Engineer: What surface of the target does the binder cover?

Analyst: A helix, the loop after it and a neighbouring strand of the hydroxyphenylacetyl-CoA thioesterase PaaI from the Terrabacteria group. Every structure and outcome here comes from comparing computed models, with nothing measured.

Engineer: The target sequence is: MQHLGMRLVDATLGAATVEMTVTDDMLNFHGTANGGAVFALADVAFAVASNSHGVPAVGVQMTISYMAPAGAGDRLVATAMEERRTRRLAWYRIEVRRDETLLALAHGLVYRMEADLPKEVRPDAATKPREKGGSR

The starting nanobody, numbered sequentially along its chain, is: EVQLLESGGGLVQPGGSLRLSCAASGRDFFIPRMAWFRQAPGKERELVSEITWVGETKYADSVKGRFTISRDNSKNTLYLQMNSLKPEDTAVYYCNAYVVIFSSLDEYWGQGTLVTVSS

Folding the sequences together gives this model.
């Protein structure tokens, strides 16, 4: 069981860059990075970019196309960029690259939750690290 | 897995100043938004100020011009500079954050730090 080792490189309004180095435990039998690891990297960049405005956003849909393989030791960089944002929806393009080579292209859609900040009572210093239901 | 730890509260005279800090600790997280809330005795908890990752801020009307929120993204630390303090600013001040861990978004609260403004 291995930690994925992702690092946030940068975040701005509607955009994020996240990197990951391919480790041996991410490889399929062909010696290339499995699609799940590449997807996870794209998904993290998407989550950072879509939440960068400070309005909670939950993923509704994400699709990915795998275009070229990655090998052990490759530094992969996912760049998520907002294509459009409305009150309730926002669309993102996510590119996963090794250097200049595009290894995967993803698109994501989030639902934006315009909720007020919680005003809940904090009765006994019990801190809840998560929301109930609906969060992704 | 993420913990928020406030500090800097205390007793101060009217017109005085305090600086609150909130350090976020943990692994592999991104904090798109941090905020200060306060709760005075017998009152509901209210938003004081909030700040996004890129530095966009909002303030409650009651503190505009007197309080300044800031954050240091390299240290994942939130600050509140409170100037020209009034007795009505007396409250427990709480750090609040939305945190992205991996690809999940969750909300976290600190334990609070007491600010008392009194002669």
């Amino acid at each position: 069981m291995q930690h994925l080792g992702m690092r946030l490189v940068d975040a701005t309004l509607g955009a994020a860059t996240v990197e990951m180095t391919v480790t041996d435990d991410m490889l399929n039998f062909h010696g290339t990075a499995n699609g799940g690891a590449v997807f996870a990297l794209a998904d993290v960049a998407f989550a950072v970019a879509s939440n960068s405005h400070g309005v909670p956003a939950v993923g509704v849909q994400m699709t990915i196309s795998y275009m070229a393989p990655a090998g052990a030791g490759d530094r992969l960089v996912a760049t998520a960029m907002e294509e459009r944002r409305t009150r309730r929806l926002a669309w993102y393009r996510i590119e996963v690259r090794r250097d200049e080579t595009l290894l995967a292209l993803a698109h994501g859609l989030v639902y934006r939750m315009e909720a007020d900040l919680p005003k809940e009572v904090r009765p006994d210093a019990a801190t809840k690290p998560r929301e109930k239901g609906g969060s992704r | 897995e993420v913990q928020l730890l406030e500090s800097g509260g205390g007793l101060v005279q009217p017109g005085g100043s305090l600086r609150l800090s909130c350090a976020a600790s943990g692994r592999d997280f991104f904090i798109p938004r941090m905020a200060w809330f306060r709760q005075a005795p017998g009152k509901e908890r209210e938003l004081v100020s909030e700040i996004t990752w890129v530095g966009e801020t909002k303030y409650a009307d009651s503190v505009k011009g007197r309080f300044t929120i800031s954050r240091d993204n390299s240290k994942n630390t939130l600050y509140l500079q409170m100037n020209s303090l009034k007795p009505e600013d007396t409250a427990v001040y709480y750090c609040n954050a939305y945190v992205v861990i991996f690809s999940s978004l969750d909300e976290y609260w600190g334990q609070g730090t007491l600010v008392t403004v009194s002669s």

In the binder's CDR3, Ser103 hydrogen-bonds to target Asp43 on the helix. If we introduce S103Q, should we expect improvement?

Analyst: No, expect a decline. The variant has no reliable pose. Glutamine can also hydrogen-bond, but may be too long here.

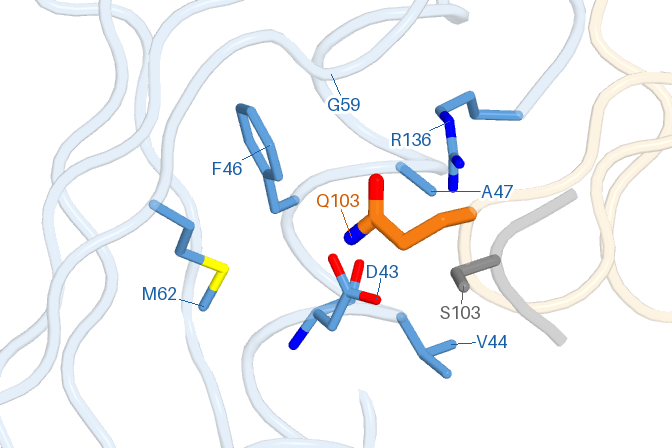
S103Q near target Asp43, with the old side chain gray, the new one orange and target residues blue. The close-ups each come from a single predicted structure, whose polar contacts are dashed; the discussion ignores those that don't recur across predictions.

Engineer: CDR2's Trp53 lies against target Leu8 and Ala11, hydrogen-bonding to the latter's backbone. Does W53Y compromise recognition?

Analyst: No, predicted recognition is unaffected. The pose shifts and tyrosine keeps only the Ala11 packing, which may suffice. Trp53 stays.

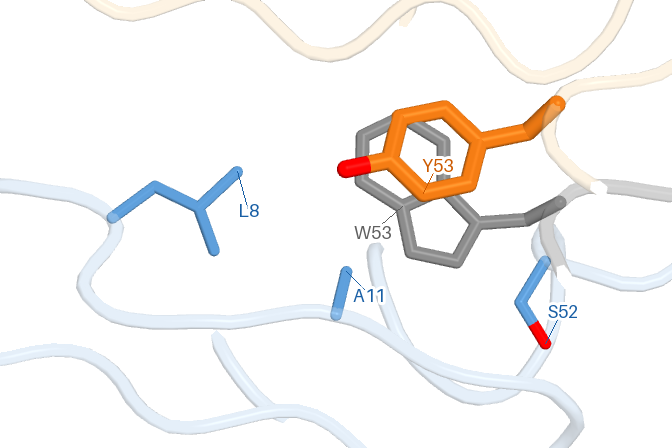
W53Y beside target Leu8, Ala11 and Ser52.

Engineer: CDR3's Phe102 grazes target Leu4 and Val44. Good or bad for binding: F102L?

Analyst: Neither, by prediction, though the variant's pose is uncertain. Such light contact may leave little to lose. Phe102 stays.

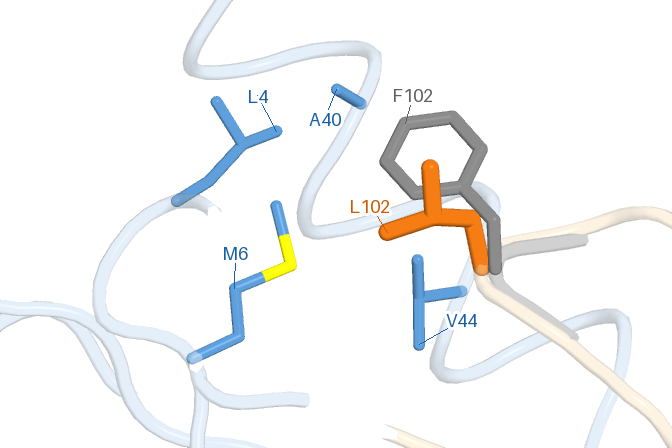
F102L near target Leu4 and Val44.

Engineer: CDR1's Arg33 rests on target Gly54 and Leu117. Is R33A an improvement over the parent sequence?

Analyst: No, it's a predicted step backward, without a dependable pose. Alanine probably cannot reach the target's loop.

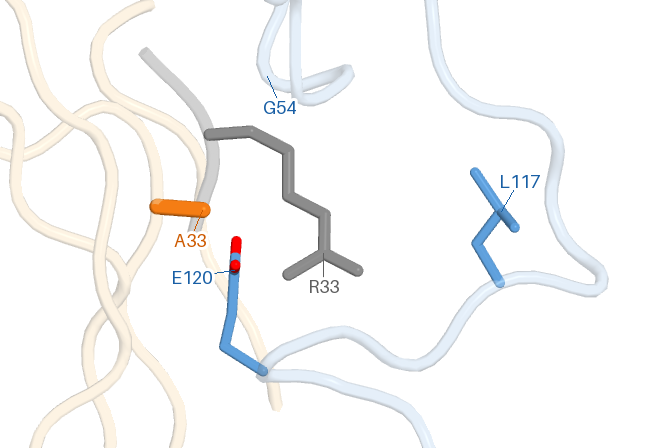
R33A near target Gly54 and Leu117.

Engineer: CDR3's Val100 sits against target Asn51. Does the nanobody bind better with V100T?

Analyst: No, modelled binding is worse, and no clear pose emerges. Threonine is similarly shaped, so replacing a methyl with a hydroxyl may spoil nonpolar packing.

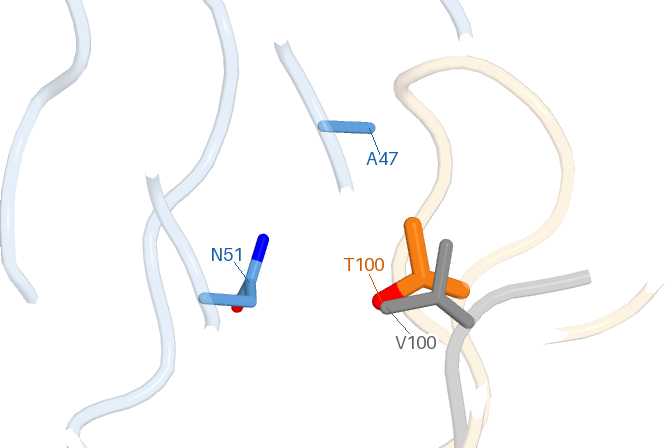
V100T beside target Ala47 and Asn51.

Engineer: If we introduce V100F at that same Asn51 contact, should we expect improvement?

Analyst: No, expect a decline, again with an uncertain pose. Together, the two variants suggest this spot needs something both small and nonpolar.

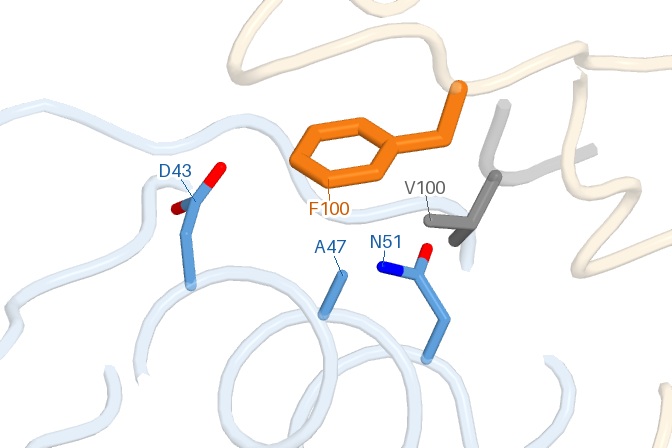
V100F near target Asp43, Ala47 and Asn51.

Engineer: CDR3's Leu105 touches target Pro56. Does L105V compromise recognition?

Analyst: No, predicted recognition improves, and this becomes the parent sequence. In a shifted pose, Val105 touches target Asn51 as well as Pro56, and binder Pro32 gains target Ser52. The shorter side chain may let the binder settle against the helix.

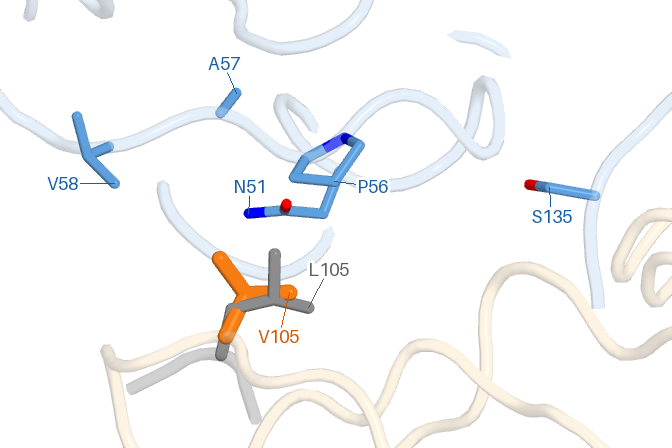
L105V near target Asn51 and Pro56.

Engineer: Binder Phe102 now lies against target His3 and Val44. Good or bad: F102G?

Analyst: Neither, in the models, so the parent sequence stands. The pose moves and glycine only skims target Val44 and Ala47. The ring appears dispensable.

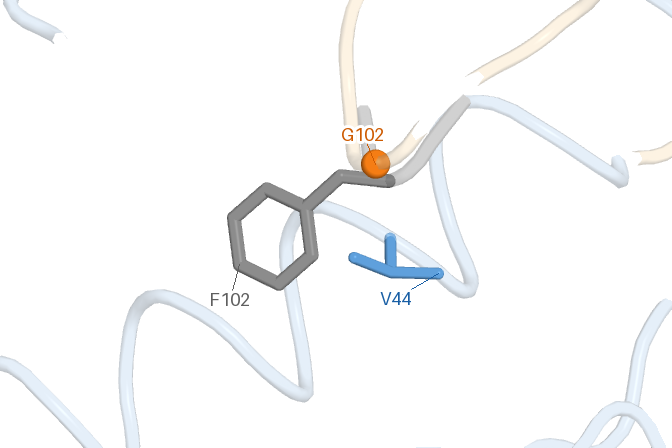
F102G beside target Val44.

Engineer: CDR3's Tyr98 leans on target Pro56. Is the Y98L variant an improvement?

Analyst: Yes, a predicted improvement, and it is carried forward. Leucine contacts target Gly54 and Pro56. As the pose adjusts, binder Arg33 gains a hydrogen bond to Gly54's backbone, while binder Val105 leaves Pro56. A smaller hydrophobic group probably fits this loop more closely.

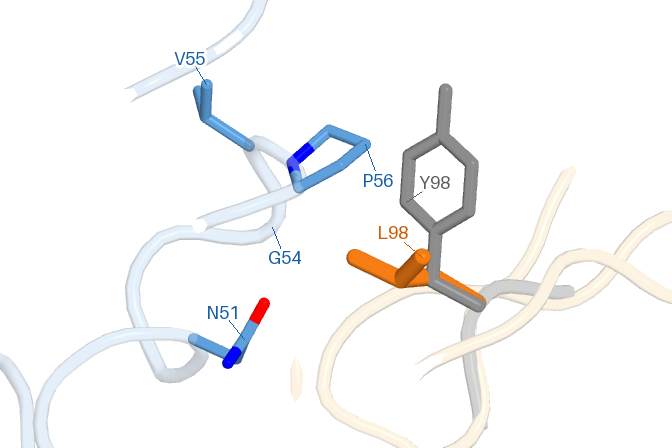
Y98L beside target Gly54, Val55 and Pro56.

Engineer: So binder Arg33 now both touches and hydrogen-bonds to target Gly54. Is binding better with R33E?

Analyst: No, it is predicted to be far worse, with no trustworthy pose. Like alanine, glutamate lacks arginine's reach and hydrogen-bond donors, and its negative charge may be unwelcome near backbone carbonyls.

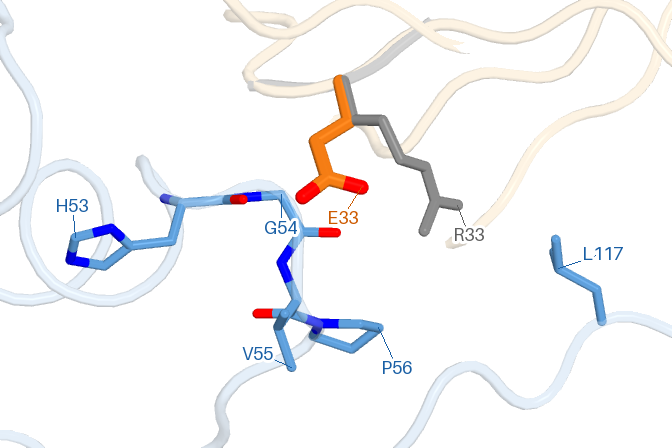
R33E near target His53, Gly54 and Pro56.

Engineer: CDR3's Ile101 has no consistent target contact. If we introduce I101P, should we expect improvement?

Analyst: No, expect a large decline. Proline makes no steady contact either, the pose shifts, and binder Phe102 gains contact with target His3. Contacts don't explain the drop; proline's rigid backbone may distort CDR3.

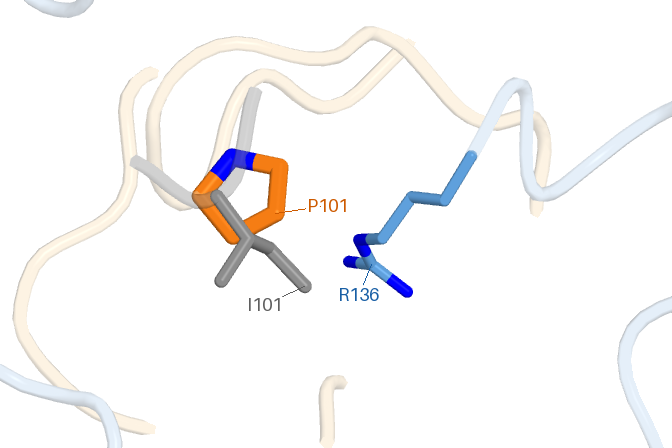
I101P near target Arg136.

Engineer: CDR2's Thr52 just brushes target His53. Does T52I compromise recognition?

Analyst: No, computed recognition improves, and the parent sequence takes it on. Isoleucine lightly touches target Leu13, Ser52, His53 and Gly54. Binder Asp28 gains a hydrogen bond to target Gln2's backbone and binder Val54 meets target Thr12, while binder Phe30 loses target Ser52. The larger nonpolar group may fill space between strand and loop.

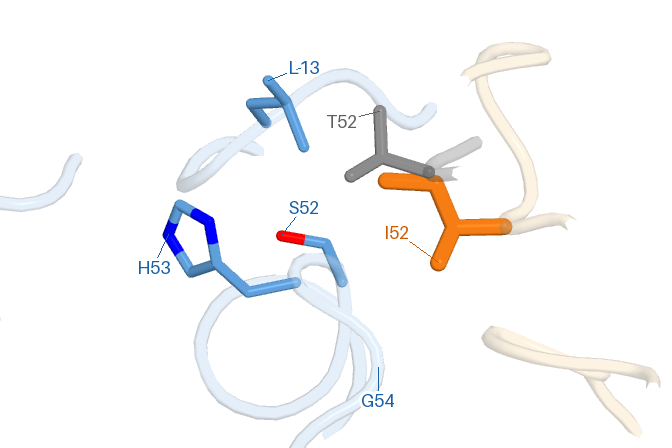
T52I among target Leu13, Ser52, His53 and Gly54.

Engineer: Besides that hydrogen bond, CDR1's Asp28 contacts target Met1 and Gln2. Good or bad: D28Q?

Analyst: Good, by prediction, so it joins the parent sequence. Glutamine holds no steady contact, but binder Phe29 next door gains target Met6, Arg7 and Leu8. Releasing the polar tether may free that ring to pack.

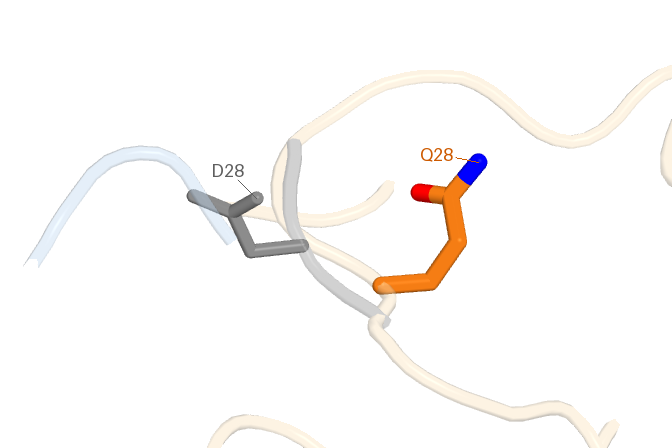
D28Q, with no target residue close enough to be drawn.

Engineer: CDR3's Asp106 touches Glu131 and Lys132 in the target's tail, hydrogen-bonding to the lysine's backbone. Is D106N an improvement?

Analyst: No, it's predicted to be on par, and Asp106 stays. Asparagine only grazes target Gly134, and binder Tyr108 loses target Pro129. These tail contacts may contribute little.

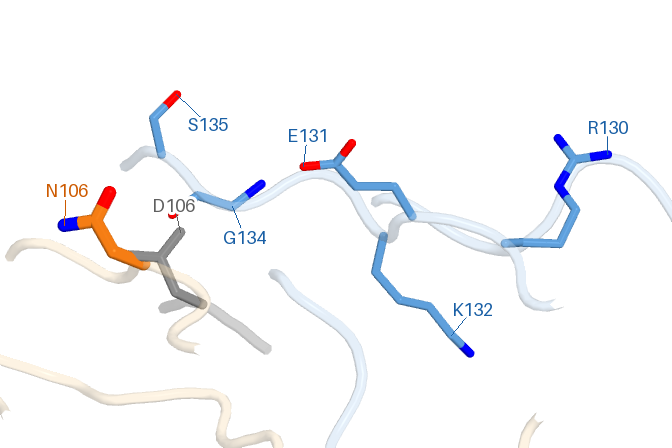
D106N near target Glu131, Lys132 and Gly134.

Engineer: Binder Phe102 now rests on target Met1, His3 and Val44. Is binding better with F102E?

Analyst: No, it is modelled as about the same, so Phe102 remains. Glutamate brushes target Gln2, Val44 and Ala47, and binder Asp106 loses its packing against target Lys132. This position seems to tolerate even a charge.

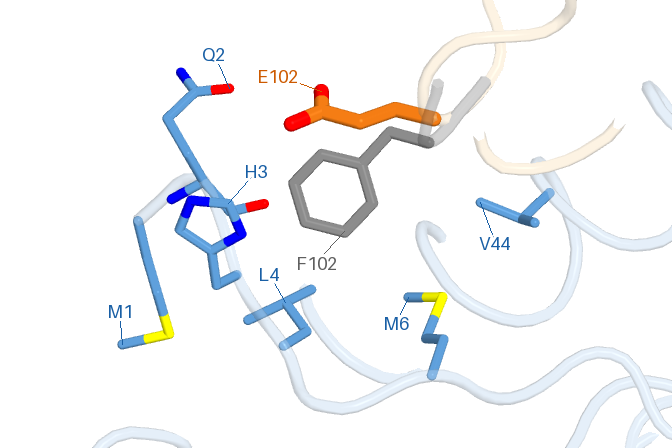
F102E near target Met1, Gln2, His3 and Val44.

Engineer: CDR1's Pro32 sits on target Asn51. If we introduce P32Y, should we expect improvement?

Analyst: No, expect a steep decline, with no reliable pose. Tyrosine probably crowds the helix, and CDR1 may miss proline's rigidity.

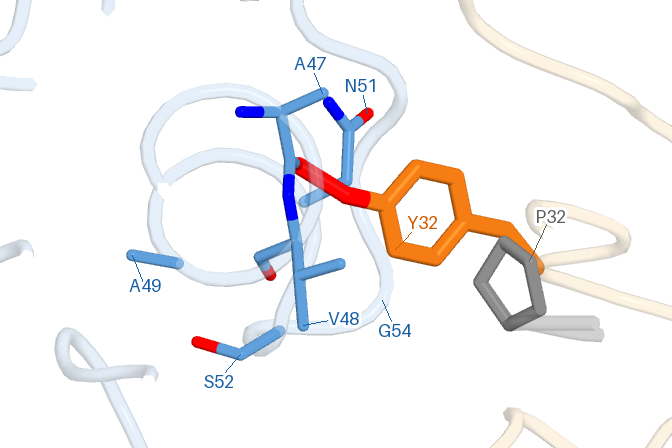
P32Y beside target Val48, Asn51 and Ser52.

Engineer: Back to binder Asp106, against target Glu131 and Lys132. Does D106Y compromise recognition?

Analyst: No, predicted recognition is unaffected, and the parent sequence stands. Tyrosine touches target Glu131, binder Val105 packs against target Lys132 with a backbone hydrogen bond, and framework Tyr94 meets target Pro123. The tail seems to trade contacts at little cost.

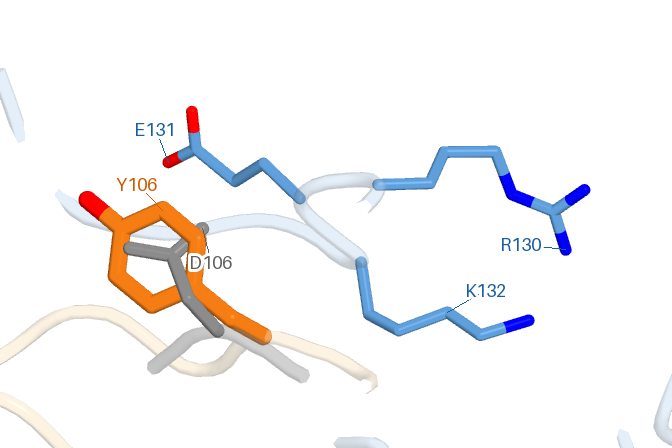
D106Y near target Arg130, Glu131 and Lys132.

Engineer: Which design comes out best overall?

Analyst: The one combining L105V, Y98L, T52I and D28Q, predicted to be far better than the start, with a confidently modelled interface. Its sequence is: EVQLLESGGGLVQPGGSLRLSCAASGRQFFIPRMAWFRQAPGKERELVSEIIWVGETKYADSVKGRFTISRDNSKNTLYLQMNSLKPEDTAVYYCNALVVIFSSVDEYWGQGTLVTVSS

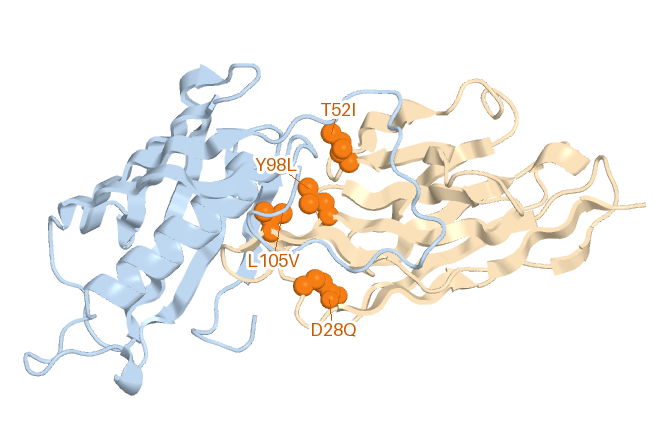
The final complex, with the target pale blue, the binder pale orange and side chains that differ from the start as orange spheres.

Engineer: What does this target want from a binder?

Analyst: The predictions favor compact side chains against the target's helix: binder Pro32, Val100 and Val105 around Asn51, and Ser103 hydrogen-bonding to Asp43. At the target's His53 to Pro56 loop, they favor aliphatic binder residues Ile52 and Leu98, with Arg33 bonding to the backbone. Binder Phe29, Phe30 and Trp53 cover the hydrophobic patch around target Leu8, although neither phenylalanine is tested by substitution. Glutamine is preferred to aspartate at binder position 28, apparently for Phe29's sake.

Binder positions 102 and 106 look tolerant, and 53 accepts tyrosine. The models argue against added bulk at 32, 100 or 103, a hydroxyl at 100, losing Arg33, and proline at 101.